Scientist: The target is Rof, a transcriptional antiterminator from Xanthomonadaceae: MRTEHEYRPISCDFHDLLEASATQRRTAQFEVRDADGELRTLSARITDIQTRDDGEYALLDRDEEVRLDRIVSIDGARQSDYPD

The starting antibody Fv, numbered sequentially along each chain, is: VH: QVQLVQSGAEVKKPGASVKVSCKAFGYTFTGRSIHWVRQAPGQGLEWVGWIRAKTGTTNYAQKFQGRVTMTRDTSISTAYMELSRLRSDDTAVYYCARRLELATGLAIWGQGTMVTVSS VL: DIQMTQSPSSVSASVGDRVTIACRASESIYNYLNWYQQRPGKAPQLLIYAASTLQSGVPSRFSGSGSGTDFTLTINSLQPEDFATYYCQQDYSSPLTFGGGTKLEIK

Predicted complex (target, then binder):
């Protein structure tokens, strides 16, 4: 049984990268973790970033949405390189 | 168990519309998008589009723009696909499908709904 | 739109044989390729995603390989239940597109 962890806000600098990508409307390569912790890759353009009760989400030009704290990297820029 | 159950077969005349339902079981309906894929008799698979169950946001293949409408009712965990101005070449089995996880393929499929368009 | 070309369109084989099915994309789709199996009268079933990752519950005799434009599904030691139609599908960009299918028939 999968357990969702509590959302941990991402650093302001990494958030800025995601906002810039969305503003530029560019297709980016993402590494993301699923609910089981497995690393997945996908190619997508961020169409919006939304704040919800359980965290912030990137809406994509795919059918999928990704909570921001599950994004490992965007175009090789790793979230872990932007500590808060 | 995760499953998608679709409405029954339909027979329509050219120019009519059809609305196919897809009811979700065993998961939080608003957590995943629903894709629609069709298959004409003896032919391959053709993607029609998807709808995000939470927001109602849609993305349609250009071929169906202007004739397809995808909706959902979150209170009954059901997605719908309506195809208007039907033609004989719209005769197909229409499937709903979803992913199990991010960046996976379409792992869960409904049983299909046969739509026959004949004069 | 990205066109997906499968070959062969059909193949006859015997239980125990090894079969290879090819899929070519009209432009690079990196590793965003899925394989499906469809038995007559049934919905498609996901076999492989991300070119080479087996979906949970799929037998290890199925494998996928390739990246970019050229992809291969391999079935080792065919079983009676493997006689079906196989589809590749690109998952890189909208509209999602499928190959024309490969029908695997018993010899």
């Amino acid at each position: 049984m999968r357990t969702e962890h509590e959302y941990r806000p991402i650093s302001c600098d990494f958030h800025d990268l995601l906002e810039a990508s969305a503003t530029q409307r560019r297709t980016a390569q993402f590494e993301v973790r699923d609910a089981d912790g497995e690393l997945r890759t996908l190619s997508a353009r961020i169409t919006d970033i939304q704040t919800r009760d359980d965290g912030e989400y990137a809406l994509l030009d795919r059918d999928e949405e990704v909570r921001l704290d599950r994004i490992v990297s965007i175009d090789g820029a790793r979230q872990s390189d932007y500590p808060d | 168990q995760v499953q998608l159950v679709q409405s029954g077969a339909e027979v329509k005349k050219p120019g009519a519309s059809v609305k196919v339902s897809c009811k979700a079981f065993g998961y939080t309906f608003t957590g995943r998008s629903i894709h629609w894929v069709r298959q004409a008799p003896g032919q391959g698979l053709e993607w029609v589009g998807w709808i995000r169950a939470k927001t109602g946001t849609t993305n349609y293949a250009q071929k169906f723009q202007g004739r397809v409408t995808m909706t959902r009712d979150t209170s009954i965990s059901t997605a719908y696909m309506e195809l208007s101005r039907l033609r004989s070449d719209d005769t197909a089995v229409y499937y709903c499908a979803r992913r199990l996880e991010l960046a996976t393929g379409l792992a869960i499929w409904g049983q299909g709904t046969m739509v026959t368009v004949s004069s | 739109d990205i066109q997906m070309t499968q070959s062969p369109s059909s193949v006859s084989a015997s239980v125990g044989d090894r079969v290879t099915i090819a899929c070519r994309a009209s432009e690079s789709i990196y590793n965003y390729l899925n394989w499906y199996q469809q038995r007559p009268g049934k919905a498609p079933q996901l076999l492989i995603y991300a070119a080479s990752t087996l979906q949970s519950g799929v037998p290890s005799r199925f494998s996928g390989s390739g990246s970019g434009t050229d992809f291969t599904l391999t079935i080792n030691s065919l079983q009676p239940e493997d006689f079906a139609t196989y589809y590749c599908q690109q998952d890189y960009s909208s509209p999602l597109t499928f190959g024309g299918g490969t029908k695997l028939e018993i010899k």

Colleague: Every structure and ranking here reflects a computed view of the interface, and none is a laboratory measurement.

Scientist: What happens with heavy R32Y and light Y32F?

Colleague: That mutant ranks higher than the start and becomes the baseline. Heavy position 32, in CDR-H1, has no steady target contact either way. In CDR-L1, light Phe32 gives up the tyrosine's hydrogen bonds to the target's Leu42 and Ser43 backbone, but still lies against Thr41 through Ser43 and adds Gln29. Light Tyr30 also reaches target Gln29, and heavy Leu102 meets target Asp34. Neither substitution can be credited alone.

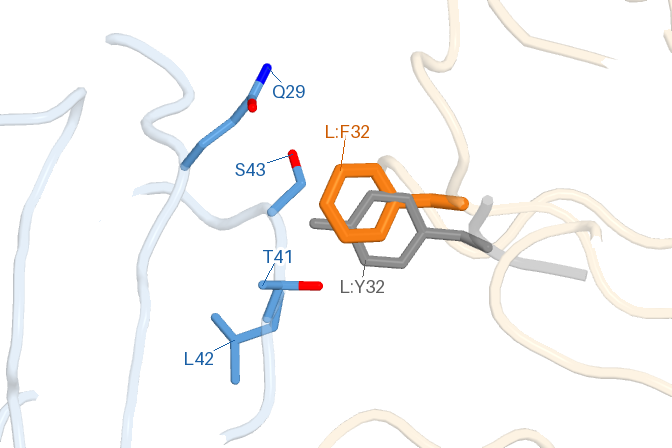
Light Y32F, old side chain gray and new orange, with target Gln29, Thr41, Leu42 and Ser43 in blue. The close-ups each come from a single predicted structure, whose polar contacts are dashed; the discussion ignores those that don't recur across predictions.

Scientist: How about heavy S33F with heavy L102F?

Colleague: It ranks far lower, and its placement on the target is uncertain. In the baseline, heavy Ser33 hydrogen-bonds to the backbone of target Asp63, while Leu102 in CDR-H3 rests against target Asp34 and Glu64. The larger rings may not fit these sites.

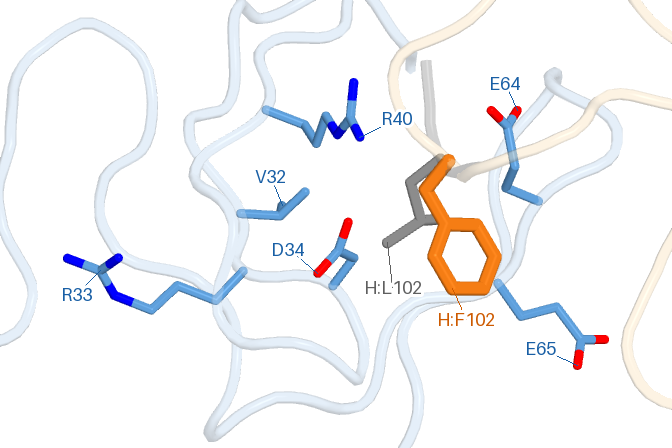
Heavy L102F, overlaid on the baseline pose, near target Val32, Asp34 and Glu64.

Scientist: And heavy K54Y, in CDR-H2?

Colleague: This one ranks higher and is carried forward. The lysine sits near target Arg52, putting positive charges together, whereas tyrosine packs against that arginine. Trading repulsion for an aromatic contact plausibly explains the gain. The heavy chain's own Arg52 also picks up target Leu59 and the Glu64 backbone, although light Tyr30 leaves target Gln29.

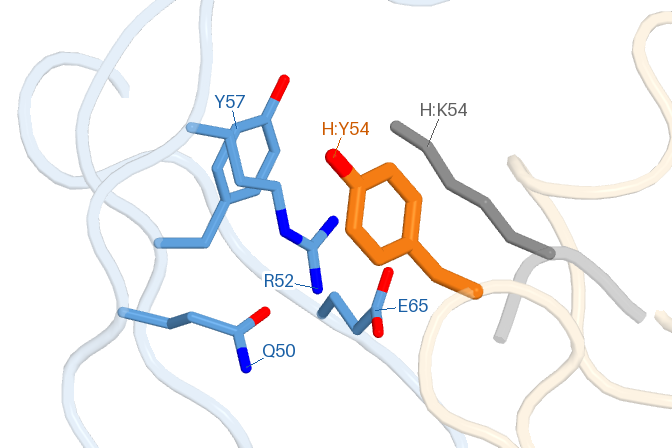
Heavy K54Y beside target Gln50, Arg52, Tyr57 and Glu65.

Scientist: Suppose heavy G31D is paired with heavy Y54L.

Colleague: The pair ranks far lower. Heavy Gly31's backbone hydrogen bond to target Arg2 gives way to a glancing contact, and leucine only brushes target Arg52. The antibody shifts, costing heavy Arg52 its backbone partners at target Asp63 and Glu64. Either substitution could be responsible.

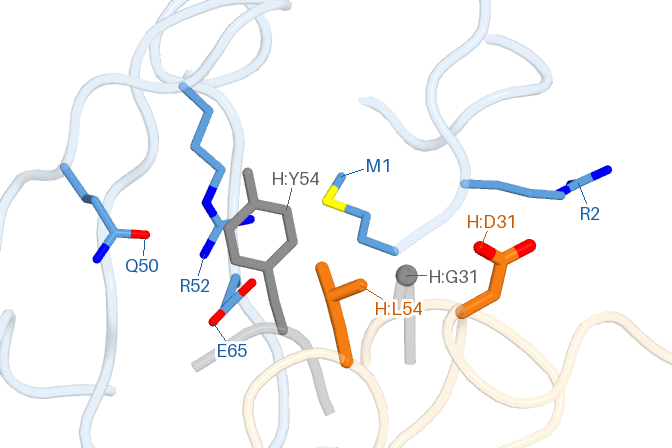
Heavy Y54L and G31D with target Met1, Arg2 and Arg52.

Scientist: What do light Y30D and light F32Y do together?

Colleague: They rank higher, and both join the baseline. The restored light Tyr32 hydrogen-bonds to the backbone of target Ser43 and leans on Ser43 and Arg62, leaving Thr41 and Leu42. Heavy Glu101 gains contact with target Arg40, while some packing elsewhere is lost. Light position 30 has no stable partner before or after, so the contacts don't settle its contribution.

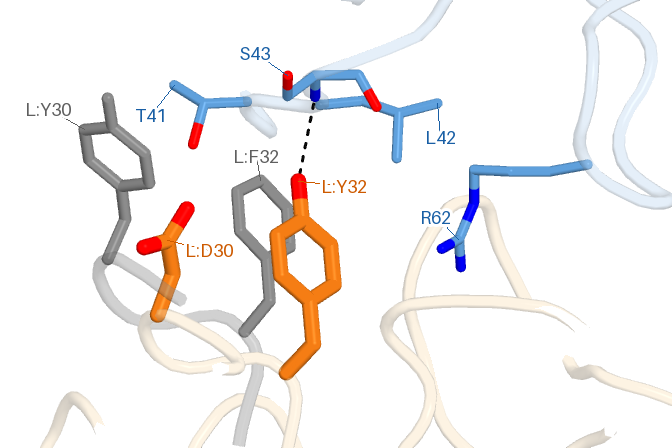
Light F32Y and Y30D with target Thr41, Leu42, Ser43 and Arg62.

Scientist: Where does heavy Y54N land?

Colleague: Lower than the baseline. Asparagine makes a hydrogen bond to target Glu65, but the packing against target Arg52 disappears. The pose moves, and heavy Arg52 loses its bonds to the target backbone at Leu60 and Arg62. The ring may help hold CDR-H2 in position.

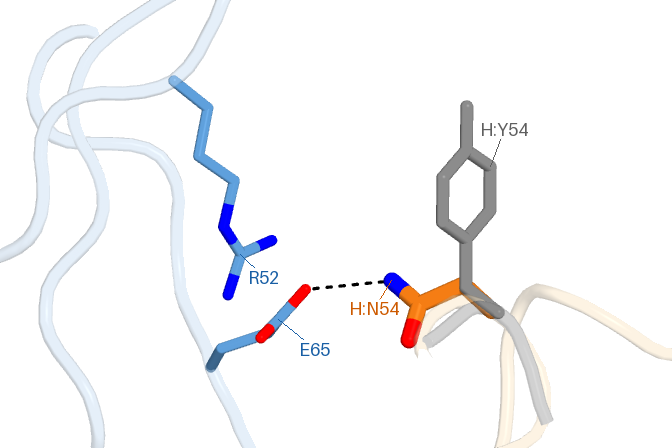
Heavy Y54N near target Arg52 and Glu65, with the baseline overlaid on the mutant's pose.

Scientist: In CDR-H3, what about heavy R99M plus E101V?

Colleague: That mutant ranks far lower, with no reliable pose to inspect. Methionine cannot make heavy Arg99's salt bridges to target Asp63 and Glu64, a likely cost. Valine removes a negative charge near target Asp34 and Asp36, but its separate effect is unknown.

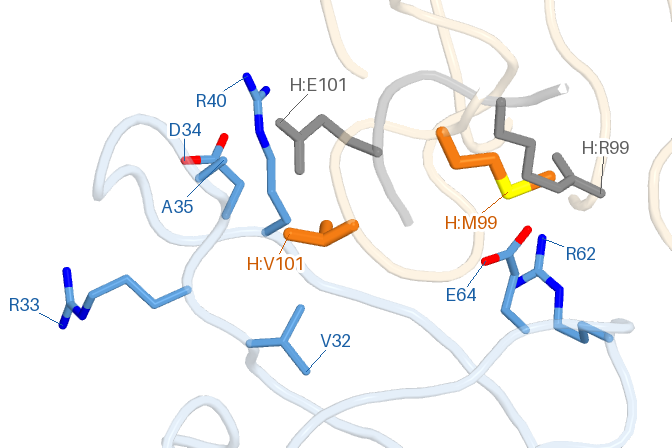
Heavy E101V and R99M with target Asp34, Arg40, Arg62 and Glu64.

Scientist: How does heavy G31D fare alongside heavy L102F?

Colleague: The combination ranks lower. Heavy Gly31 has no steady contact in this baseline, and aspartate just grazes target Arg2. Phenylalanine keeps the leucine's contacts with target Val32 and Val66 but exchanges Glu64 for Leu42, while heavy Glu101 comes off target Arg40. The ring can apparently be accommodated, though the blame can't be divided.

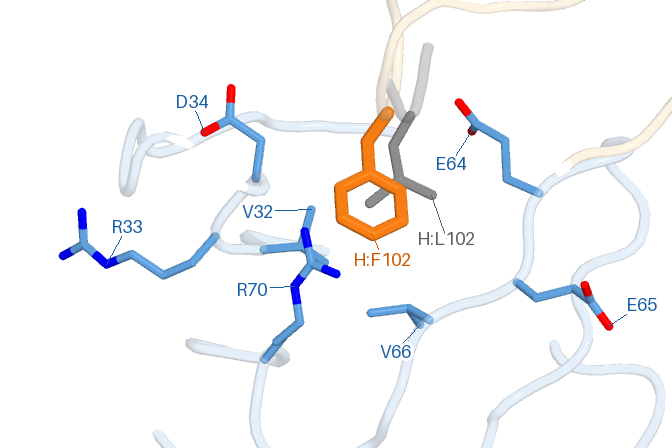
Heavy L102F among target Val32, Glu64 and Val66.

Scientist: Take heavy A103S with light Y32F.

Colleague: It ranks far lower. Heavy residue 103 keeps its backbone hydrogen bond to target Glu64. Light Phe32 adds target Leu42 but loses the bond to Ser43, and heavy Arg52 loses one to the target's Asp63 backbone. These modest changes don't fully explain the drop. Light Y32F also appears in a mutant that ranks higher, so the serine or the surrounding sequence may matter.

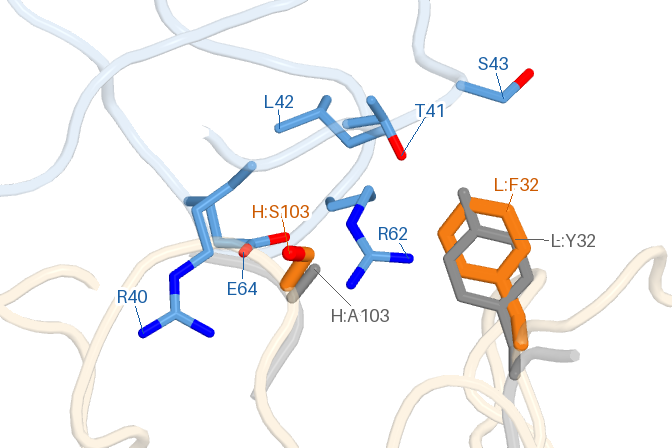
Heavy A103S and light Y32F with target Leu42, Ser43, Arg62 and Glu64.

Scientist: What does heavy T104E do?

Colleague: The ranking is lower. Threonine at this CDR-H3 position hardly reaches target Arg40, while glutamate forms a salt bridge with it, so the contacts don't explain the result. In general, a salt bridge need not repay the cost of taking charged groups out of water.

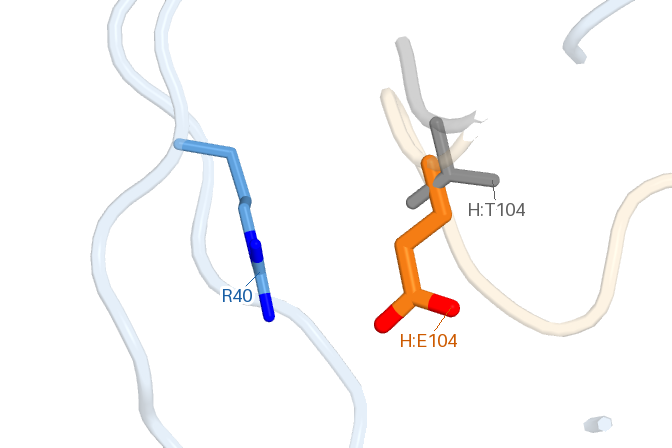
Heavy T104E next to target Arg40.

Scientist: And heavy Y54W combined with heavy T104D?

Colleague: Far lower, and the prediction settles on no dependable arrangement. Tryptophan might be too bulky where tyrosine meets target Arg52, or an acid may again be unwelcome in place of the lightly engaged heavy Thr104. Both readings are inferences.

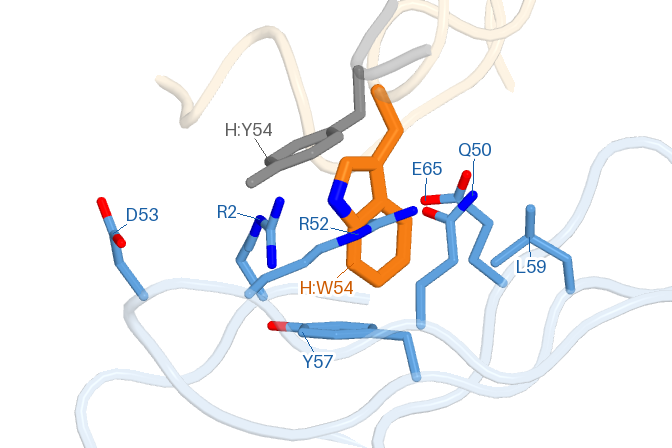
Heavy Y54W, overlaid on the baseline pose, near target Arg52, Tyr57 and Glu65.

Scientist: What comes of heavy Y32K with light Y49W?

Colleague: This mutant ranks far lower. Heavy Tyr32 touches target Met1 in the current baseline, whereas lysine finds no lasting partner. Light Tyr49, a framework residue, hydrogen-bonds to target Arg40, and tryptophan only rests against it. Heavy Arg99 also loses its salt bridge to target Glu64, so several losses may contribute.

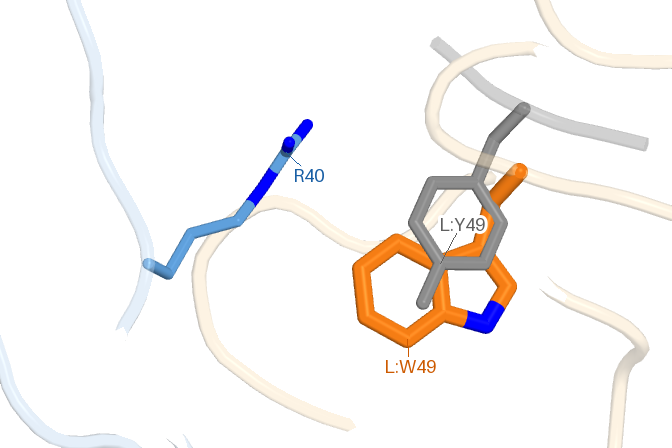
Light Y49W beside target Arg40.

Scientist: Consider heavy S33K and heavy E101D.

Colleague: Together they rank far lower. Lysine keeps the bond to the target's Asp63 backbone and adds a salt bridge to Glu64, while the shorter acid touches target Arg40 but no longer Asp34. However, the antibody moves and heavy His35 loses target Asp63 entirely. Bulk at heavy position 33 may disturb the fit around that aspartate.

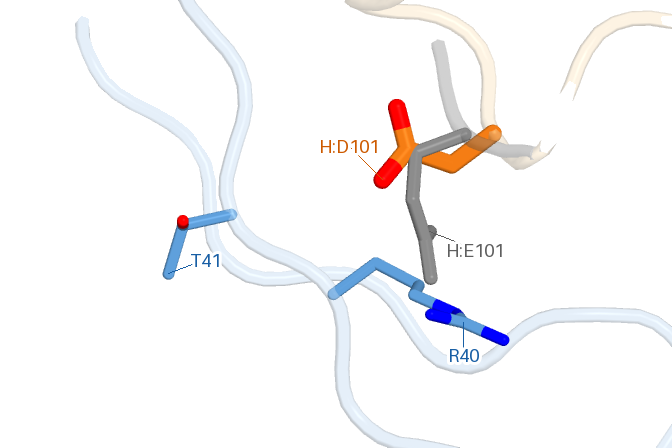
Heavy E101D near target Arg40 and Thr41, with the baseline overlaid on the mutant's pose.

Scientist: How does heavy L102V compare?

Colleague: It ranks far lower than the baseline. Leucine reaches target Val32, Glu64 and Val66, while valine meets only Leu42. Heavy Glu101 also loses target Arg40. Valine is just as nonpolar in character but shorter and branched nearer the backbone, which suggests that this patch needs reach and shape as well as hydrophobicity.

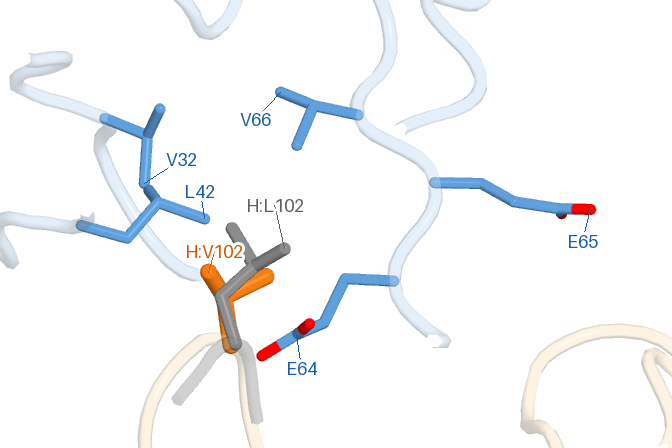
Heavy L102V with target Val32, Leu42, Glu64 and Val66.

Scientist: What about heavy W50N, in CDR-H2?

Colleague: That substitution ranks lower. Tryptophan lies against target Asp63, and asparagine hydrogen-bonds to it instead. In the shifted pose, heavy Ser33 and His35 stop packing against that aspartate, and His35 loses its hydrogen bond too. The broad ring probably supports their arrangement.

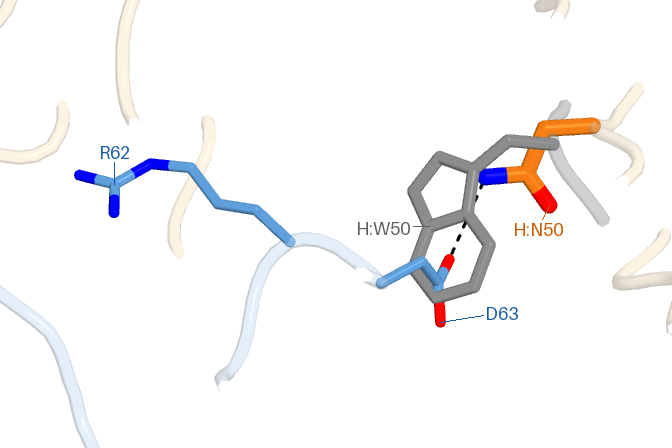
Heavy W50N beside target Arg62 and Asp63.

Scientist: And heavy T30D with heavy L102I?

Colleague: The mutant ranks lower. Heavy position 30 skims target Glu65 either way, with aspartate also brushing Arg2. Isoleucine retains target Glu64 but trades Val32 and Val66 for Arg40 and Leu42. That fits a preference for leucine's shape, although the pairing prevents a firm attribution.

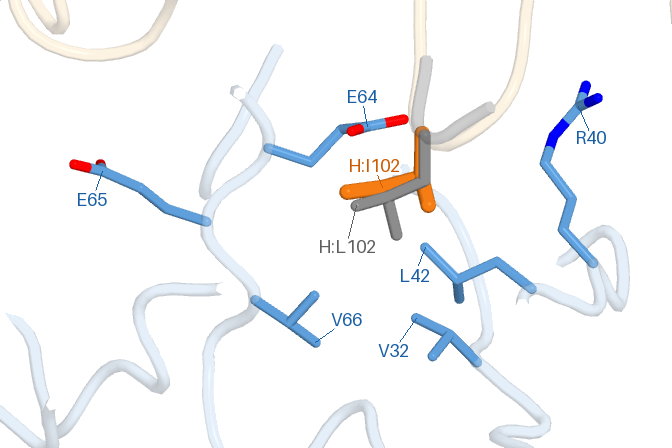
Heavy L102I with target Val32, Arg40, Leu42, Glu64 and Val66.

Scientist: What does heavy G31D do by itself?

Colleague: Alone, it ranks far lower. Aspartate adds only a faint touch on target Arg2, and the pose changes. Heavy Ser33 and Arg99 gain hydrogen bonds, but heavy Arg52 loses target Leu59 and the Leu60 and Arg62 backbone. Glycine may permit a CDR-H1 shape that aspartate disfavors. The drop is smaller alongside heavy L102F, so the effects don't appear simply additive.

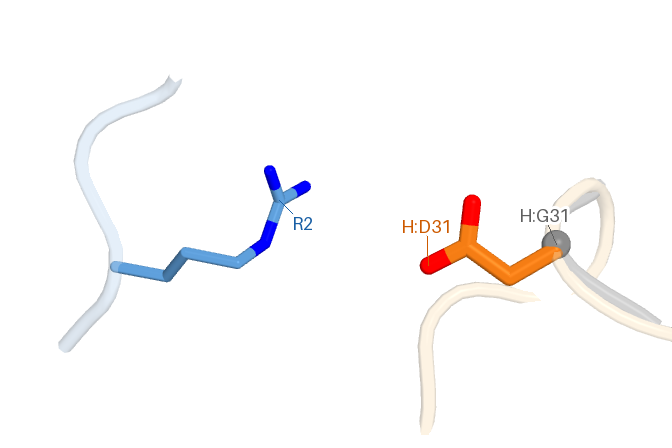
Heavy G31D near target Arg2, with the baseline overlaid on the mutant's pose.

Scientist: How does heavy Y54R rank?

Colleague: Lower. Arginine forms a salt bridge with target Glu65 but, like the original lysine, puts positive charge beside target Arg52. As with asparagine, the antibody shifts and heavy Arg52 lets go of the target's Leu60 and Arg62 backbone. Engaging Glu65 seems a poor exchange for tyrosine's packing.

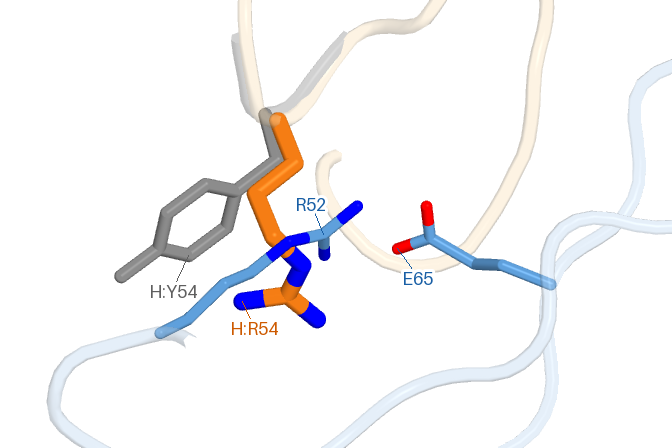
Heavy Y54R near target Arg52 and Glu65, with the baseline overlaid on the mutant's pose.

Scientist: Which design ranks highest overall?

Colleague: The one carrying heavy R32Y, heavy K54Y and light Y30D, with light position 32 back at tyrosine. It ranks far higher than the start, and its interface is confidently predicted: VH: QVQLVQSGAEVKKPGASVKVSCKAFGYTFTGYSIHWVRQAPGQGLEWVGWIRAYTGTTNYAQKFQGRVTMTRDTSISTAYMELSRLRSDDTAVYYCARRLELATGLAIWGQGTMVTVSS VL: DIQMTQSPSSVSASVGDRVTIACRASESIDNYLNWYQQRPGKAPQLLIYAASTLQSGVPSRFSGSGSGTDFTLTINSLQPEDFATYYCQQDYSSPLTFGGGTKLEIK

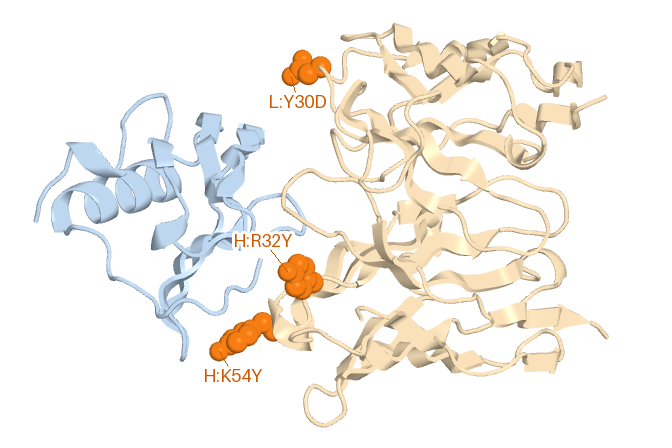
The final complex, target pale blue and antibody pale orange, with side chains that differ from the start as orange spheres.

Scientist: So what does this target want from a binder?

Colleague: The predictions favor a close fit around the target's Arg62 to Glu64 loop. A small heavy Ser33, hydrogen-bonding His35 and broad Trp50 surround target Asp63. Heavy Arg52 bonds to the loop's backbone and pairs with target Glu65, heavy Arg99 complements target Asp63 and Glu64, and light Asp91 pairs with target Arg62.

Around that core, they favor tyrosine at heavy 54 against target Arg52, leucine at heavy 102 against the target's strand residues Val32 and Val66, and glycine at heavy 31. Light Tyr32 and Tyr49 offer hydrogen bonds to target Ser43 and Arg40, respectively, though the evidence for them, as for heavy Tyr32 and light Asp30, comes only from paired substitutions.

They disfavor positive charge or a small polar residue at heavy 54, a shorter side chain at heavy 102, acids at heavy 31 and 104, and probably bulk at heavy 33 or loss of charge at heavy 99. An added salt bridge or hydrogen bond is not expected to improve binding when it comes with a looser hold on the central loop.